# Tuning a Nanobody Against Plastocyanin

The target is plastocyanin, possibly a single domain of it. The binding site consists mostly of loops, with a few neighboring strand residues.

Target sequence: MLRKSGLLALALAGHAAPLHAEEHYVLMMGAGYFPDVVYPVVGDTVRFVNSGDAAMMATATDGSWTTGSLPPEAVYILPVTEGLTQEYTNGLSLESDSFVSGVIDHANRAPIELENNQ

Starting nanobody (VHH): EVQLLESGGGEVQPGGSLRLSCAASGFTSSISIWSWYRQAPGKQREWVSTIFLEGGTNYAESVKGRFTISRDNAKNTLYLQMSSLRAEDTAVYYCAKRDFIEDDDLLYPGPETYWGQGTLVTVKP

Initially, the binder's CDR1, CDR2 and framework gather around target T61 and D62, while CDR3 lies along target T66, S69 and P71. Numbering is sequential along each chain and follows no antibody scheme. All structures and binding effects here are computed, not measured.

## 1. L106V

Problem: What happens when a CDR3 leucine is shortened to valine?

Solution: Predicted affinity decreases. Binder L106 rests against target S69 and P71, whereas the variant cannot be placed reliably. Valine may be too short to reach that patch.

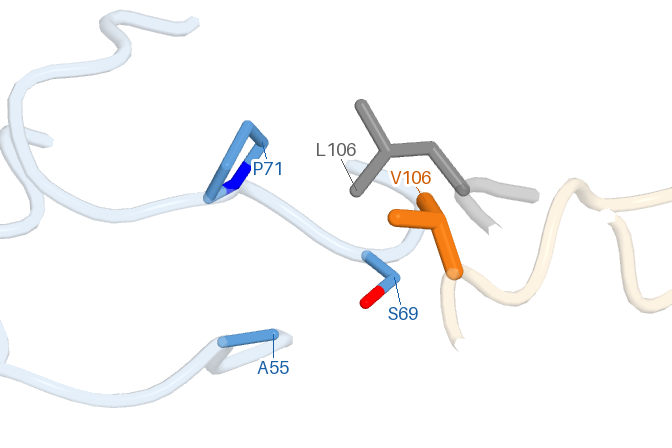
L106V near target A55, S69 and P71, with the old side chain gray, the new one orange and target residues blue. These views use one predicted model apiece and draw its polar contacts as dashes; a bond that most other predictions lack is treated as absent in the text.

## 2. R98N

Problem: Can asparagine stand in for this CDR3 arginine?

Solution: The variant is predicted to bind more weakly. Binder R98 only grazes target S64, and no dependable pose emerges with asparagine. Length or charge may matter, but so faint a contact explains little.

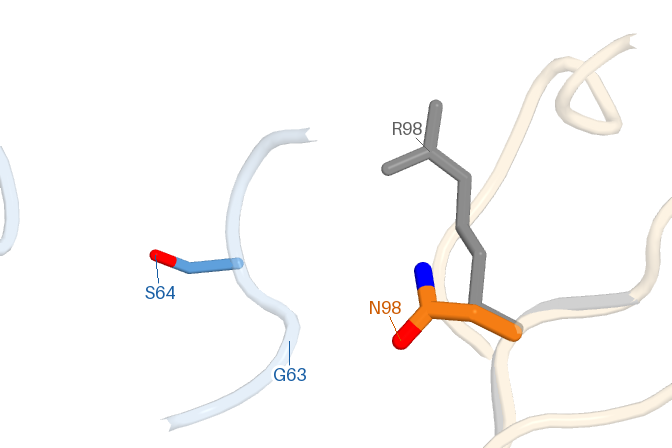
R98N overlaid on the earlier pose, beside target G63 and S64.

## 3. D103V

Problem: How does exchanging a CDR3 aspartate for hydrophobic valine affect binding?

Solution: Predicted affinity increases, and D103V is carried forward in the running best. Neither residue touches the target consistently, so direct contacts do not explain the gain. Removing a charge from an acidic loop may ease repulsion from this acidic target.

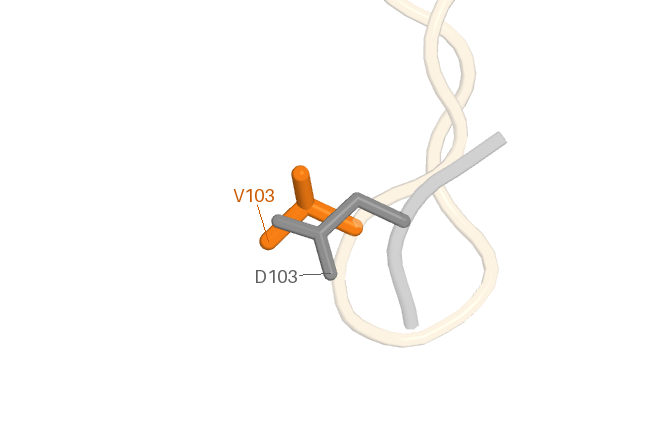
D103V, with no target residue close enough to draw.

## 4. G56E+L107S

Problem: What follows from placing glutamate in CDR2 and serine in CDR3?

Solution: The pair is expected to reduce affinity sharply. Binder G56 has no lasting contact, but L107 lies against target M57 and hydrogen-bonds through its backbone to S69. The variant's placement is uncertain. Lost leucine packing is a plausible cause, though the glutamate could also be responsible.

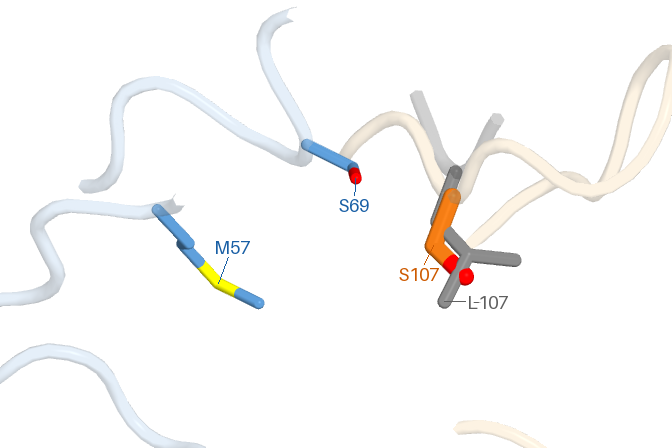
L107S with target M57 and S69.

## 5. P109S

Problem: What does serine do in place of this CDR3 proline?

Solution: It is predicted to destabilize the complex. Binder P109 sits against target T66 and G68, while serine yields no trustworthy pose. Proline's ring probably supplies both nonpolar contact and backbone restraint.

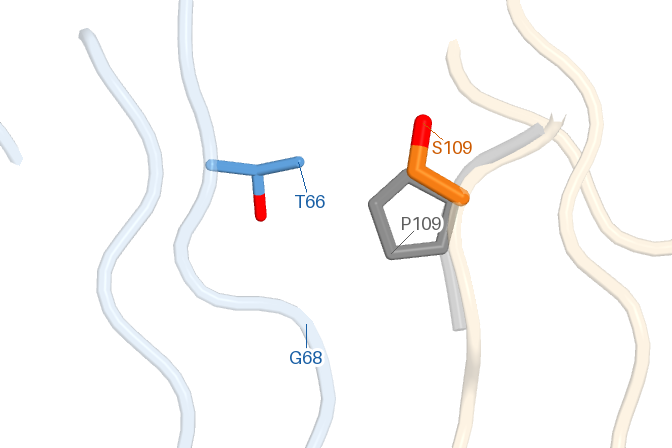
P109S superimposed on the earlier pose, with target T66 and G68.

## 6. P109A

Problem: How does nonpolar alanine fare at the same position?

Solution: Predicted affinity decreases relative to the running best. No clear arrangement replaces proline's fit against target T66 and G68, suggesting that a small nonpolar side chain is not enough.

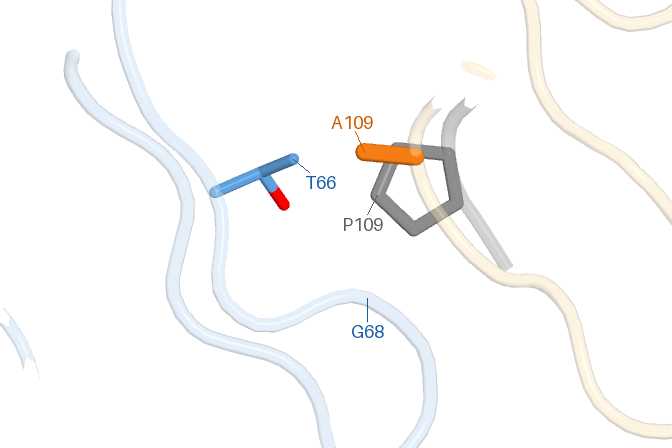
P109A beside target T66 and G68.

## 7. L106V

Problem: What does this CDR3 mutation do now that D103V is present?

Solution: The variant is predicted to bind far more weakly. Leucine still meets target S69 and P71 in the running best, and valine again leaves the pose unresolved. Leucine's reach appears useful in both backgrounds.

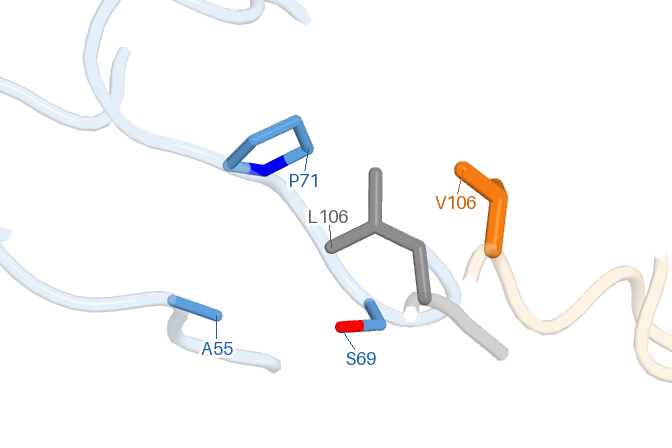
L106V alongside target A55, S69 and P71.

## 8. P109L

Problem: Does a larger hydrophobic residue suit the CDR3 proline's position?

Solution: Leucine is predicted to be severely damaging. Where proline contacts target T66 and G68, leucine gives no convincing binding geometry. Extra hydrophobic surface apparently cannot replace the ring.

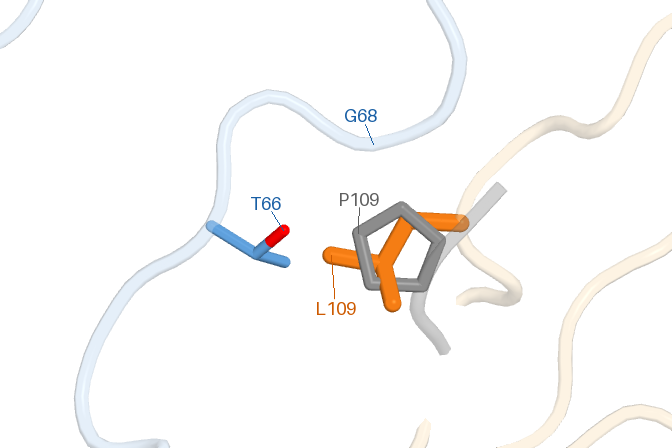
P109L near target T66 and G68.

## 9. F100S

Problem: What is the effect of trading a CDR3 aromatic ring for a hydroxyl?

Solution: Predicted affinity decreases steeply. Binder F100 presses on target T66, and the serine variant's contacts cannot be assigned with confidence. The ring likely covers the nonpolar part of that threonine, which small, polar serine would do poorly.

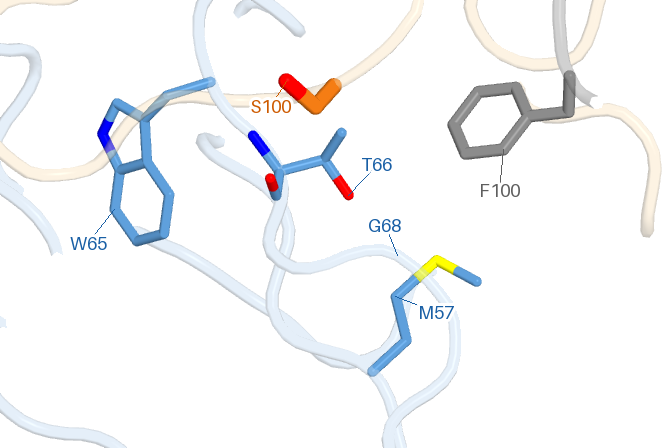
F100S laid over the earlier pose, with target M57, W65, T66 and G68.

## 10. T50I+L107W

Problem: How do isoleucine in CDR2 and tryptophan in CDR3 act together?

Solution: They are predicted to be tolerated, with little net change, and the running best stays. Binder I50 still touches target D62 but lacks threonine's hydrogen bond to its backbone. Binder W107 keeps the backbone bonds to target S69 and leans on L92 instead of M57, while binder F52 gains contact with target T89. These gains and losses may cancel.

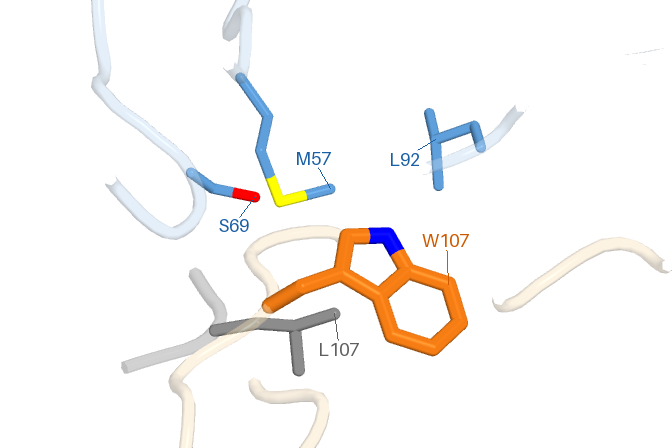
L107W with target M57, S69 and L92.

## 11. G110I

Problem: What happens when a flexible CDR3 glycine becomes isoleucine?

Solution: The variant is predicted to bind more tightly and becomes the running best. Position 110 has no persistent target contact before or after. Elsewhere, binder E54 gains a backbone-to-backbone hydrogen bond with target L92, and binder R98 bonds to the backbone of target S64. A stiffer loop may seat the binder better.

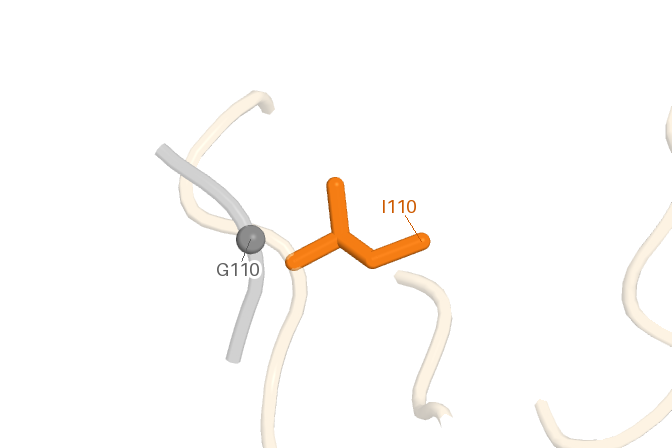
G110I, with no target residue within drawing distance.

## 12. P109Y

Problem: With I110 next door, can tyrosine replace the CDR3 proline?

Solution: This is expected to reduce affinity greatly. Tyrosine retains contact with target T66 but loses G68. Although binder R98 now nestles against target S64, binder F52 leaves target L94, and the bond between binder E54 and target L92 disappears. The disturbance seems to spread to CDR2.

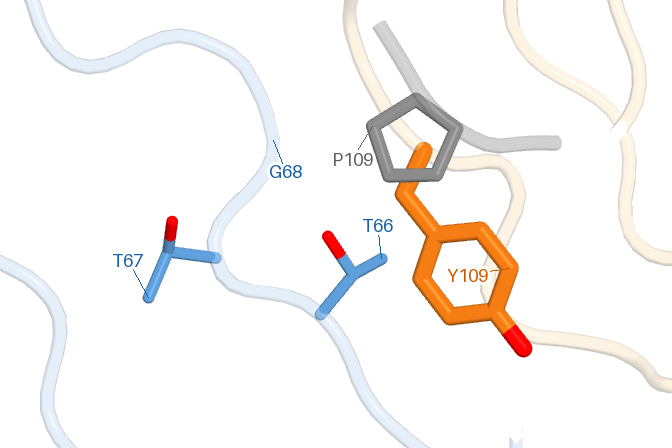
P109Y with target T66, T67 and G68.

## 13. E54A

Problem: What comes of trimming a CDR2 glutamate to alanine?

Solution: Predicted affinity is essentially unchanged, and the running best stays. Binder E54 contacts target L92 through packing and a backbone hydrogen bond. Alanine instead meets target L94, which binder F52 gives up. The exchange appears roughly even.

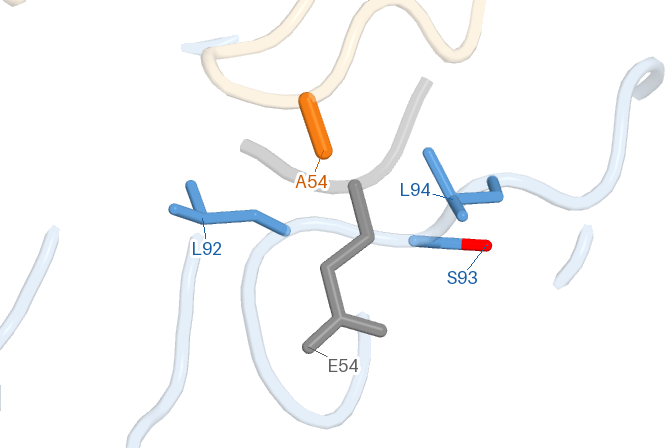
E54A near target L92, S93 and L94.

## 14. F52L+E54A

Problem: What if that alanine accompanies a nearby change from phenylalanine to leucine?

Solution: The pair is predicted to stabilize the complex, and both mutations join the running best. Binder F52 packs against target T59, T61, G91 and L94, whereas leucine only brushes T59, A60, T61, G63 and T89. Alanine again trades target L92 for L94. Binder I33 and N58 gain packing with target G63 and T61, respectively, while binder L106 loses target P71.

Because E54A alone is neutral, F52L appears to make the difference, at least alongside alanine. Its smaller side chain may let neighboring residues settle closer to the target.

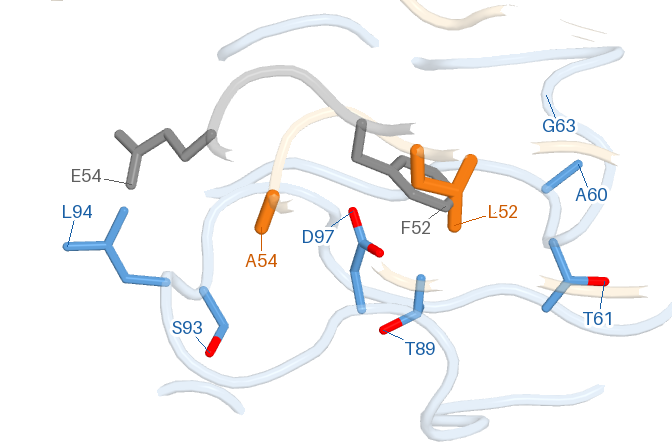
F52L+E54A among target A60, T61, G63, T89, S93, L94 and D97.

## 15. N58D+L106I

Problem: How do size-preserving mutations in CDR2 and CDR3 fare?

Solution: Together they are predicted to be highly damaging. Binder N58 touches target T61 and hydrogen-bonds to its backbone, and binder L106 contacts target S69. The variant has no well-defined pose. Aspartate removes a hydrogen-bond donor and adds negative charge near target D62, while isoleucine branches near the backbone, as valine does. Either could be responsible.

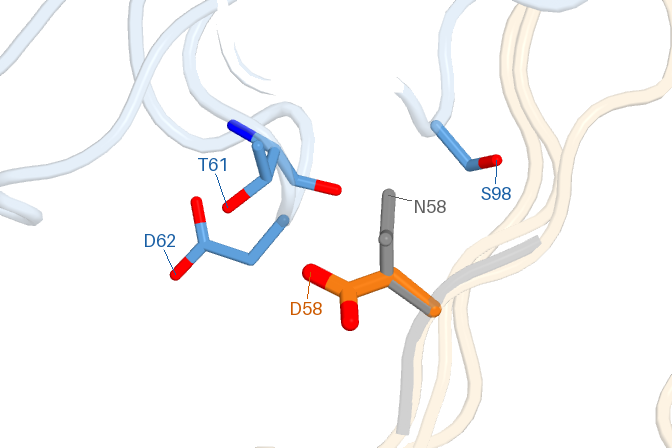
N58D overlaid on the earlier pose, with target T61, D62 and S98.

## 16. L52V

Problem: What happens when CDR2 position 52 shrinks further?

Solution: Predicted affinity decreases sharply, so leucine stays. Its light contacts around target T59 to T61, G63 and T89 give way to valine packing against L92. This suggests a shifted fit, with valine too short or unsuitably branched.

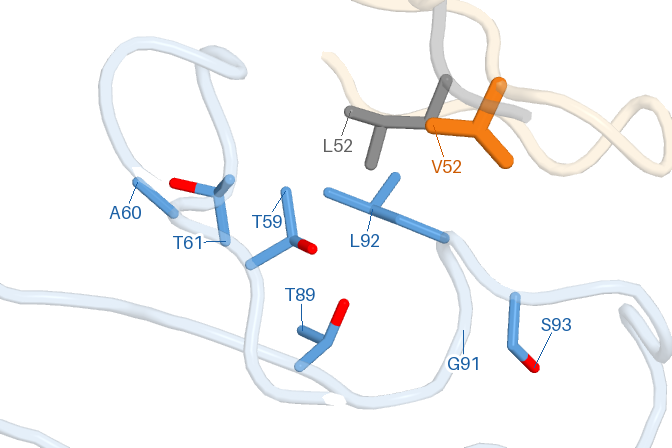
L52V with target T59, A60, T61, T89, G91, L92 and S93.

## What the target wants from a binder

The overall best is variant 14, carrying F52L+E54A+D103V+G110I. It is predicted to bind far more tightly than the start, with moderate confidence in its modelled interface.

Final sequence: EVQLLESGGGEVQPGGSLRLSCAASGFTSSISIWSWYRQAPGKQREWVSTILLAGGTNYAESVKGRFTISRDNAKNTLYLQMSSLRAEDTAVYYCAKRDFIEVDDLLYPIPETYWGQGTLVTVKP

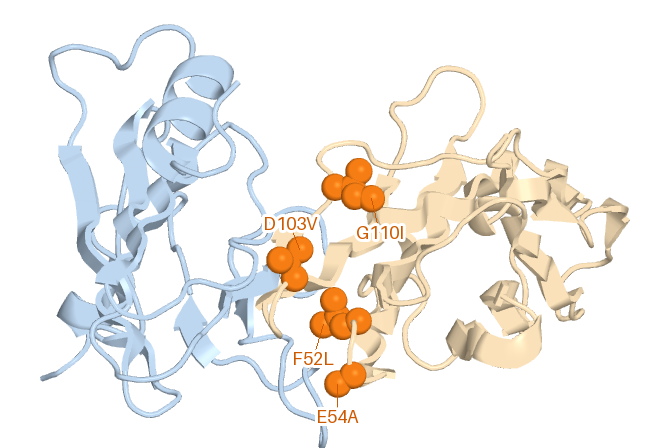
The final complex, with the target pale blue, the binder pale orange and side chains that differ from the start as orange spheres.

In CDR3, the predictions favor nonpolar side chains of specific shape: phenylalanine at 100 and proline at 109 against target T66, and leucine at 106 against S69. Binder L107 covers target M57 and bonds to S69 through its backbone; tryptophan is tolerated there alongside T50I. Away from direct contact, valine at 103 and isoleucine at 110 are favored.

Around target T61 to G63, binder I33, W47, T50 and N58 carry the interface, the last two adding hydrogen bonds to the target's backbone. Binder L53 and A54 supply nonpolar contact with target M57 and L94, respectively. With A54 present, medium-sized leucine is preferred at 52.

The predictions argue against replacing P109, putting serine at 100 or asparagine at 98, and shortening 52 or 106 to valine. They also disfavor G56E+L107S and N58D+L106I, although those mutations are judged only as pairs.